Side-chain recognition of Sequestosome-1 by an antibody Fv

The starting design was an antibody Fv that sat across a helix of Sequestosome-1 and a neighbouring stretch rich in glutamate, alanine and proline.

Target sequence: GPHMSLTVKAYLLGKEDAAREIRRFSFCCSPEPEAEAEAAAGPGPCERLLSRVAALFPALRPGGFQAHYRAERGDLVAFSSDEELTMAMSYVKDDIFRIYIKEK

Starting design: VH: QITLKESGPTLVKPTQTLTLTCTFSGFSMSTPLMMISWIRQPPGKALEWLASIFWSDLKANNPSLKSRLTVTKDTSKNQVVLTMTNMDPVDTATYYCARSRVRRSPFVPFPIWGQGTLVTVSS VL: DIQMTQSPSSLSTSVGDRVTITCRASQDIFTVLAWYQQKPGKAPKLLIYAASYLRSGVASRFSGSGSGTDFTFTISSLQPEDVATYFCQQGIKFPLTFGQGTKLEIK

The predicted pose of the binder on its target:
Amino acid sequence: GPHMSLTVKAYLLGKEDAAREIRRFSFCCSPEPEAEAEAAAGPGPCERLLSRVAALFPALRPGGFQAHYRAERGDLVAFSSDEELTMAMSYVKDDIFRIYIKEK
Amino acid sequence: QITLKESGPTLVKPTQTLTLTCTFSGFSMSTPLMMISWIRQPPGKALEWLASIFWSDLKANNPSLKSRLTVTKDTSKNQVVLTMTNMDPVDTATYYCARSRVRRSPFVPFPIWGQGTLVTVSS
Amino acid sequence: DIQMTQSPSSLSTSVGDRVTITCRASQDIFTVLAWYQQKPGKAPKLLIYAASYLRSGVASRFSGSGSGTDFTFTISSLQPEDVATYFCQQGIKFPLTFGQGTKLEIK
Repeated sequence: GPHMSLTVKAYLLGKEDAAREIRRFSFCCSPEPEAEAEAAAGPGPCERLLSRVAALFPALRPGGFQAHYRAERGDLVAFSSDEELTMAMSYVKDDIFRIYIKEK
Repeated sequence: QITLKESGPTLVKPTQTLTLTCTFSGFSMSTPLMMISWIRQPPGKALEWLASIFWSDLKANNPSLKSRLTVTKDTSKNQVVLTMTNMDPVDTATYYCARSRVRRSPFVPFPIWGQGTLVTVSS
Repeated sequence: DIQMTQSPSSLSTSVGDRVTITCRASQDIFTVLAWYQQKPGKAPKLLIYAASYLRSGVASRFSGSGSGTDFTFTISSLQPEDVATYFCQQGIKFPLTFGQGTKLEIK
């Protein structure tokens, strides 16, 4: 079908960026609706991704964490919007989207 | 109805700076999830993506040209502006602006294009 | 960067024939592929998005398929107005990249 599925590997980071917990999940997207239904209800892809992260890690509260991706030079770059997620897709390797979660 | 139109000079001398304006109607750059991109096509050759700017002012530039490109927006005028420095004859191309929405997926097609403007770089 | 390679570079065939054009991505792009038609002097026109979704108002003789790295664009019965250049585009990673195009002509 038209669904697109990406494997996400989420690292919950503790002190000194040591991984405390690692979870994997599938992140699914549907293509944009043809009809330009600008008022279509529901959250965008970034909100859906972060809600899944909050549900998977017992230690996390909704809104109580910041997700990051690892850019080309090894830096962790924060993302919290659909536009930033679109940019983050450029750093997917081997069909796995790796994200790094820091508690606020 | 959504429309995009490119405007600017059609002839530029080598080393000069090119400034192109994309004027659009039927939507606003203050509308979330909008992205305007600049894409060029040398005569008889493949399309090349140059730069994109989102409604939030997040930007992406083609790394092969990054120091030469600046993209900005003026939401009140419904305009996006591309500036490209140090033009060379190899930059002769038709320049297009195009619109995408990144709403239900982070994946980018281009359903809406301007008609394009040919820019010739010659002495 | 993801390189998009089309085959063939050009094609000459008869009205009513089935046309097949392929596009290969240098990395996995899942189904994040668009197909465009471009006639001389005109802007590209999006025909197919997400590899297989036909855009509203596009003739049903056009279709697309594939996932991963190998994609196919098909015209089931070529019409005279289909003379154009066709190309693919990946939309998953910046820089966004396009195939070099396939020029379609009628014998």

All structures and binding effects described here were computed, and none was measured. Binder residues carry H: or L: for the heavy or light chain, target residues have no prefix, and numbering is sequential along each chain.

CDR-H2 and CDR-L3 covered the helix face bearing E83, T86, M87 and S90. The arginines of CDR-H3 reached toward E32, E36 and E38, while H:P106 and H:F107 lay against M4, C29, L85 and M89. This design was the first template, the running best on which edits were made.

Round 1 tried H:R104Y, and predicted binding was sharply reduced. This CDR-H3 arginine had rested on A40 and hydrogen-bonded to the backbone of A41, with its own backbone bonding to E32. The variant could not be placed reliably, so a poor fit for the rigid ring is only an inference.

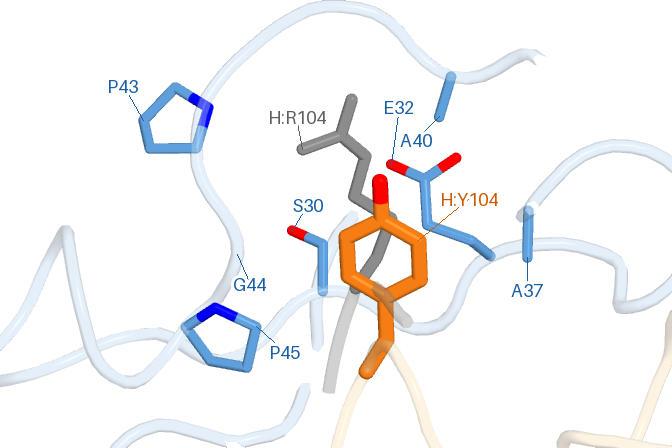
H:R104Y near E32 and A40, with the old side chain gray, the new one orange and target residues blue. Dashes in these pictures mark polar contacts in a single prediction; a bond that most other predictions lack is treated as absent in the text.

With H:R101K in round 2, predicted binding was essentially unchanged. Lysine preserved this CDR-H3 position's salt bridge to E38, suggesting that either cation could serve, although H:R103 lost its hold on that glutamate. The edit was not kept.

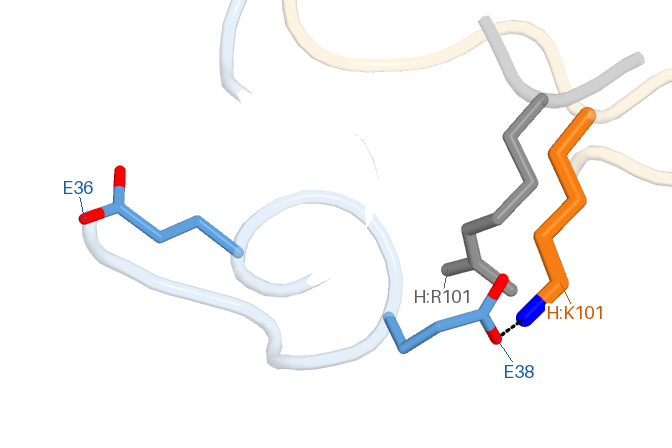
H:R101K beside E36 and E38.

Round 3 made H:R104H, which greatly reduced predicted binding. No dependable pose showed what became of the contacts with E32, A40 and A41. Like tyrosine, histidine put a ring where a flexible chain had been.

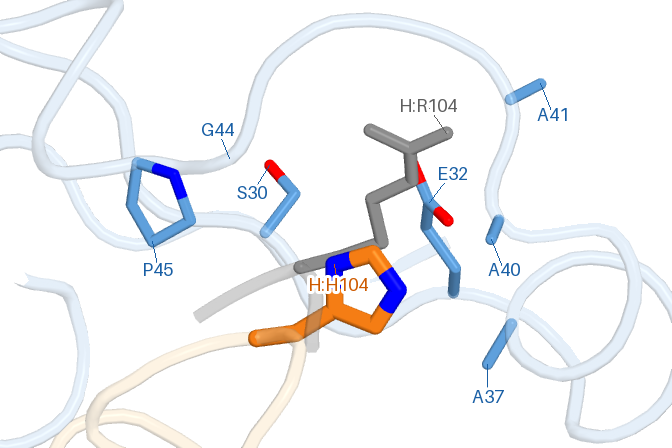
H:R104H with E32, A40 and A41.

In round 4, L:F94T left predicted binding much reduced. The CDR-L3 phenylalanine had covered T86 and M87 while its backbone bonded to S90. The variant's placement was uncertain, but small, polar threonine probably could not supply the same nonpolar surface.

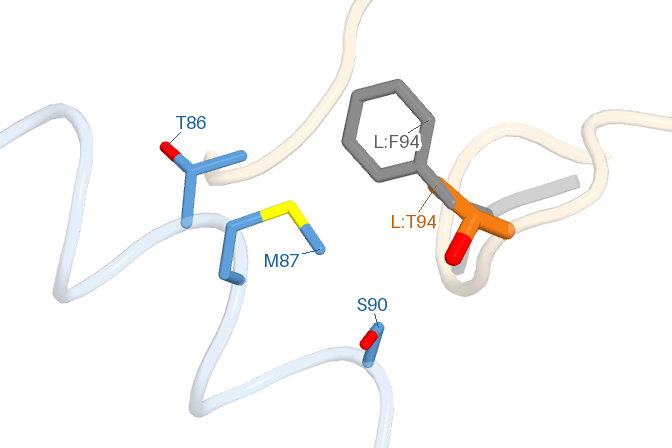
L:F94T with T86, M87 and S90.

H:L58R, in round 5, reduced predicted binding severely. This CDR-H2 leucine had fitted against E83, E84 and M87, and no trustworthy pose emerged with arginine. Despite the nearby acids, compact packing may have mattered more here than complementary charge.

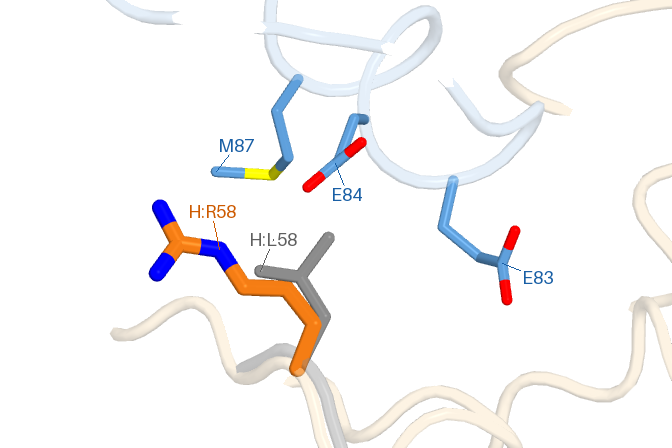
H:L58R laid onto the earlier design's pose, near E83, E84 and M87.

Round 6 combined H:R101H + L:F94I, and predicted binding was reduced by a wide margin. The pair replaced both the salt-bridge partner of E38 and the ring over T86 and M87. Neither edit was tried alone and the pose was unresolved, so the loss could not be apportioned. The starting design remained the template.

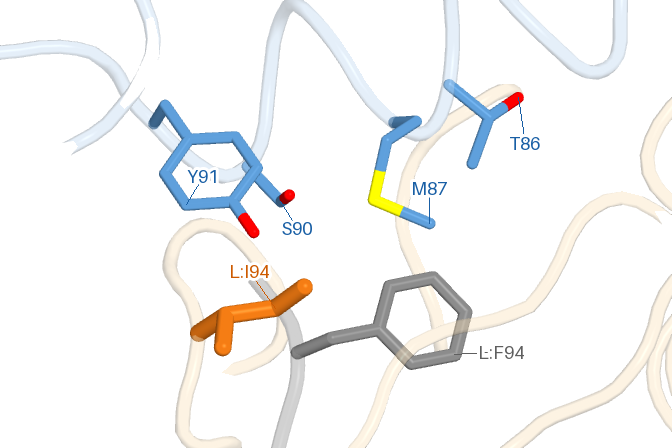
L:F94I near T86, M87 and S90.

Round 7 introduced H:W55Y, and predicted binding improved. The CDR-H2 tryptophan had leaned on E83 and hydrogen-bonded to it, whereas tyrosine only grazed it. Elsewhere, H:R103 traded contact with E38 for A37, and L:Y49 parted from E34. These shifts did not readily explain the gain. The variant became the template.

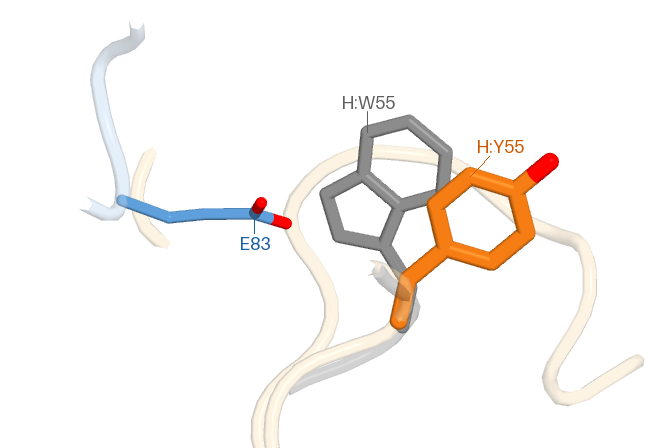
H:W55Y beside E83.

After H:R101I + H:P111L in round 8, both in CDR-H3, predicted binding was about the same. Isoleucine merely lay against E38, giving up arginine's salt bridge and its contacts with A37, and leucine did not maintain proline's contact with E34. Those interactions appeared dispensable, and the pair was set aside.

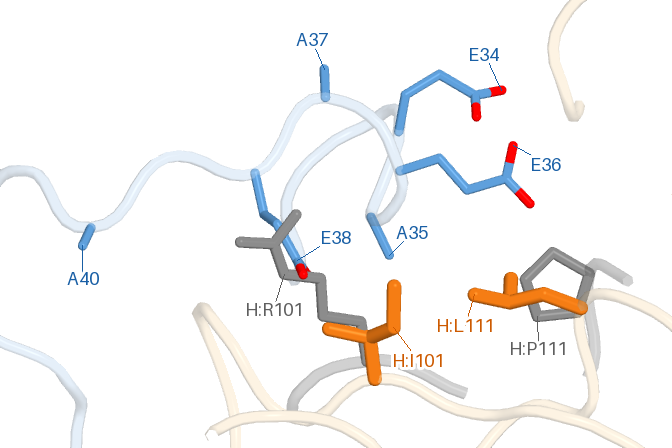
H:R101I + H:P111L with E34, A37 and E38.

Round 9 tested L:K93R, which reduced predicted binding. In CDR-L3, arginine retained lysine's contact with S90 and its hydrogen bond to the V92 backbone, but no longer nestled against V92. H:S56 also lost its bond to E83. Since charge was conserved, side-chain shape was the likelier cause. Lysine stayed.

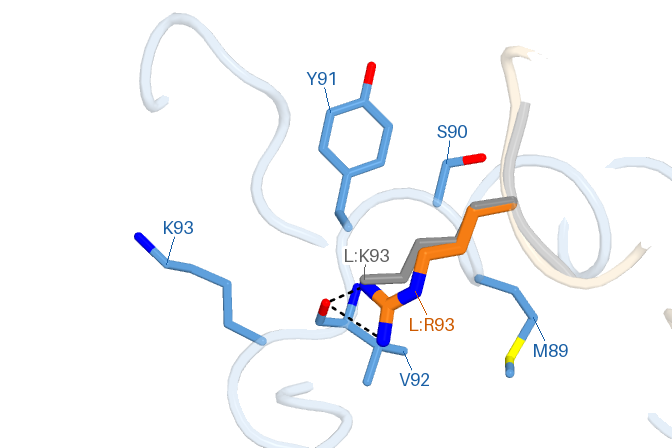
L:K93R near S90 and V92.

In round 10, H:L33G + H:Y55R improved predicted binding. The CDR-H1 leucine had touched D82, whereas glycine hydrogen-bonded through its backbone to E83. Arginine, like tyrosine before it, only brushed E83 in this model. H:S56 gained a backbone bond to E83, and H:V102 settled against E83 and T86, while H:R101 lost its salt bridge and H:R103 left A37 and A40. Removing a side chain may have let the loops approach the helix, and added positive charge may have suited its acids, but the effects were not separated. Both edits were carried forward.

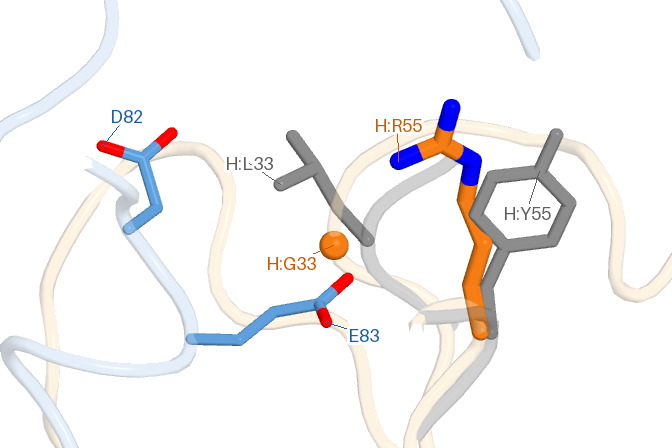
H:L33G + H:Y55R with D82 and E83.

Round 11 brought L:I92F, and predicted binding was improved. The CDR-L3 isoleucine had scarcely reached M89 and S90, whereas phenylalanine rested against V92. A salt bridge also formed between H:R99 and E38. The larger ring plausibly filled this nonpolar site better, and it joined the template.

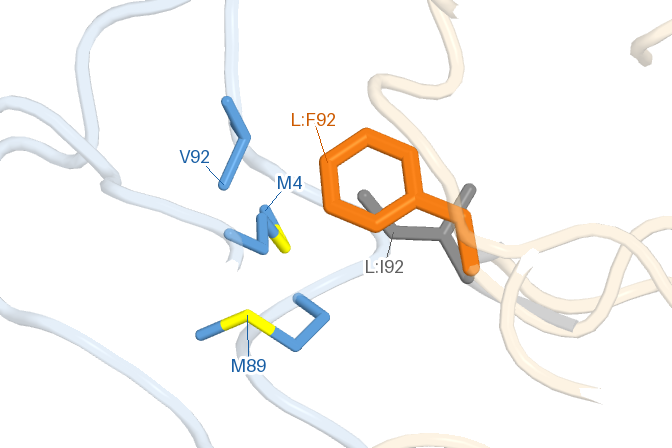
L:I92F among M4, M89 and V92.

H:R103Q in round 12 left predicted binding effectively unchanged. Glutamine kept this CDR-H3 position's backbone bond to E32 but lost the salt bridge to D82 and the hydrogen bond to the G42 backbone. Contacts made by H:R99 and H:V102 lapsed too. The arginine side chain seemed to add little overall, though the template retained it.

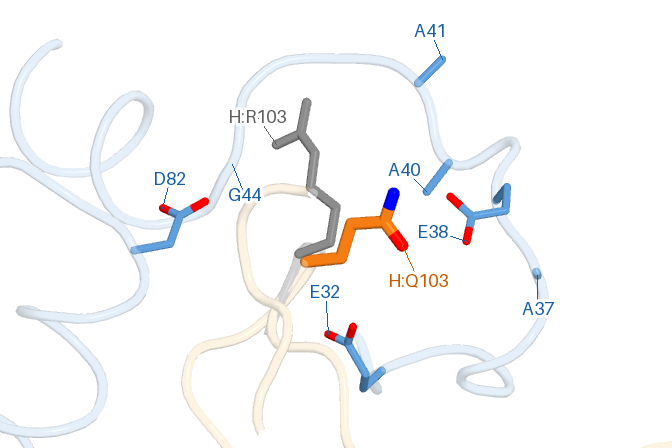
H:R103Q near E32 and D82.

Round 13 paired H:R103T + L:Y49D, with no appreciable change in predicted binding. Threonine kept the backbone bond to E32 and replaced the links to G42 and D82 with hydrogen bonds to E32 and the A39 backbone. The framework tyrosine had lain on P31 and P33, while aspartate hardly met the target. New heavy-chain contacts with E32 and E36 may have offset lost bonds to E83. Neither edit was adopted.

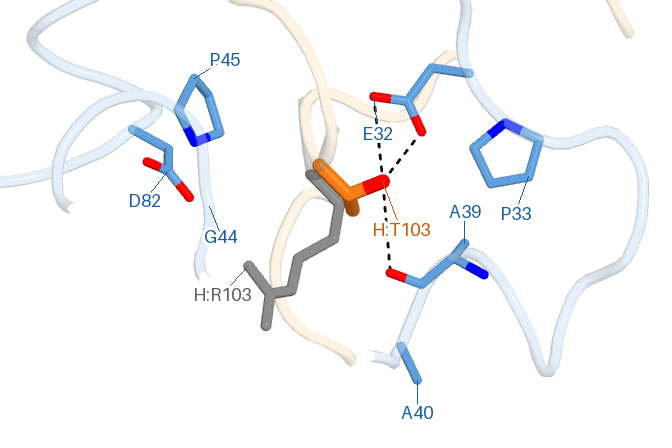
H:R103T with E32, A39 and D82.

With L:F92M in round 14, predicted binding was reduced. Methionine still touched V92, but L:F30 in CDR-L1 lost contact with M4. Together with the isoleucine result, this suggested that a broad, rigid ring offered more than hydrophobicity alone. Phenylalanine was retained.

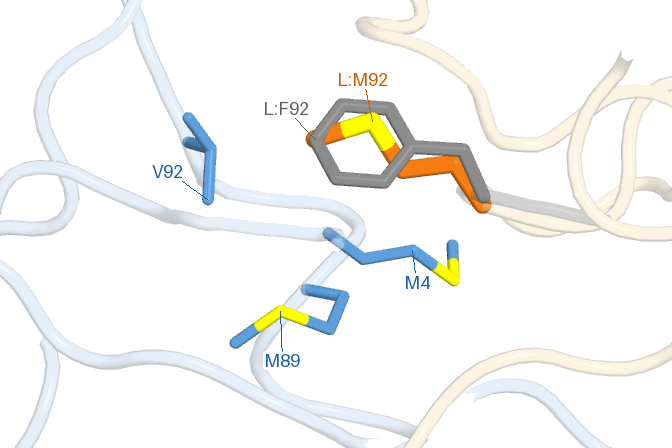
L:F92M among M4, M89 and V92.

Round 15 made H:R104N, and predicted binding held roughly level, so the template stood. Arginine had made backbone bonds to E32 and R48 and lain against E32 and A40, whereas asparagine only skimmed the site. Positive charge therefore seemed unnecessary here. Tyrosine and histidine may have suffered from their rings, although they were tried on an earlier template.

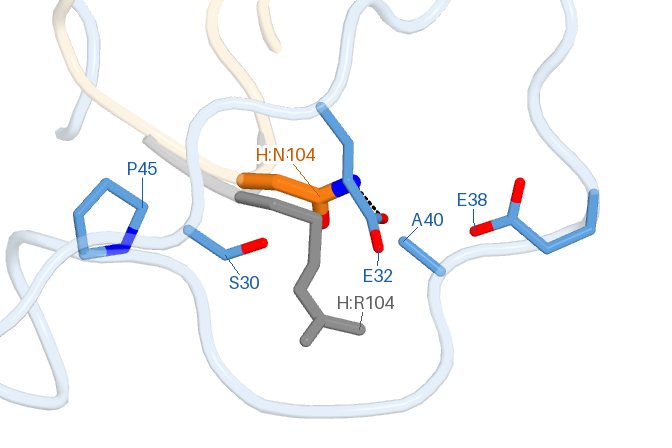
H:R104N near S30, E32, A40 and P45.

In round 16, L:A50R left predicted binding largely unchanged. The CDR-L2 arginine kept alanine's contact with P31 and added a hydrogen bond to the C29 backbone. The cost of ordering and desolvating a long, charged side chain may have cancelled that gain, and the edit was not taken up.

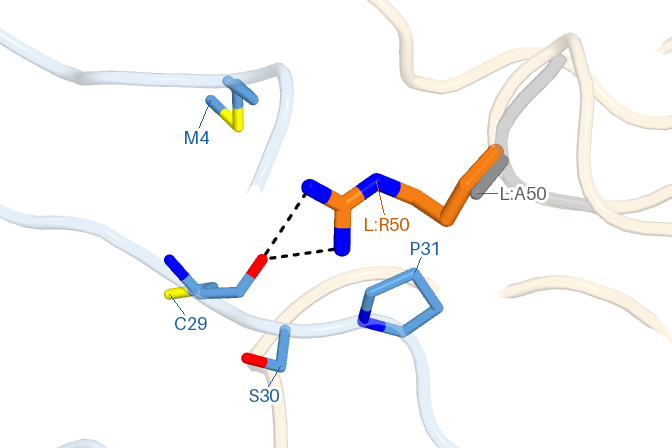
L:A50R beside C29 and P31.

The highest-ranked variant was that of round 11. It differed from the start by H:L33G + H:W55R + L:I92F, and its predicted binding was greatly improved. In the final model of this complex, H:R55 formed a salt bridge with E83.

Final design: VH: QITLKESGPTLVKPTQTLTLTCTFSGFSMSTPGMMISWIRQPPGKALEWLASIFRSDLKANNPSLKSRLTVTKDTSKNQVVLTMTNMDPVDTATYYCARSRVRRSPFVPFPIWGQGTLVTVSS VL: DIQMTQSPSSLSTSVGDRVTITCRASQDIFTVLAWYQQKPGKAPKLLIYAASYLRSGVASRFSGSGSGTDFTFTISSLQPEDVATYFCQQGFKFPLTFGQGTKLEIK

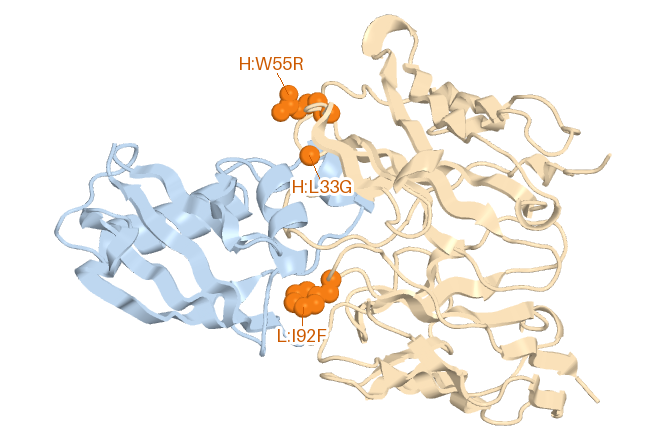
The whole final complex, with the target pale blue, the binder pale orange and side chains that differ from the start as orange spheres.

The predictions favored a binder fitted closely to the target helix. Around E83, this meant hydrogen bonds from H:G33 and H:S56, with the glycine accompanied by H:R55. Along T86, M87 and V92, it meant leucine at H:58, aromatic rings at L:92 and L:94, and lysine at L:93. H:P106 and H:F107 covered nonpolar surface in both the starting and final models but were never varied. The glutamate-rich stretch was less selective, with H:101, H:103 and H:104 each tolerating an uncharged residue in at least one variant. The predictions argued against rings at H:104, arginine at H:58 or L:93, threonine at L:94, and aliphatic substitutes for the ring at L:92.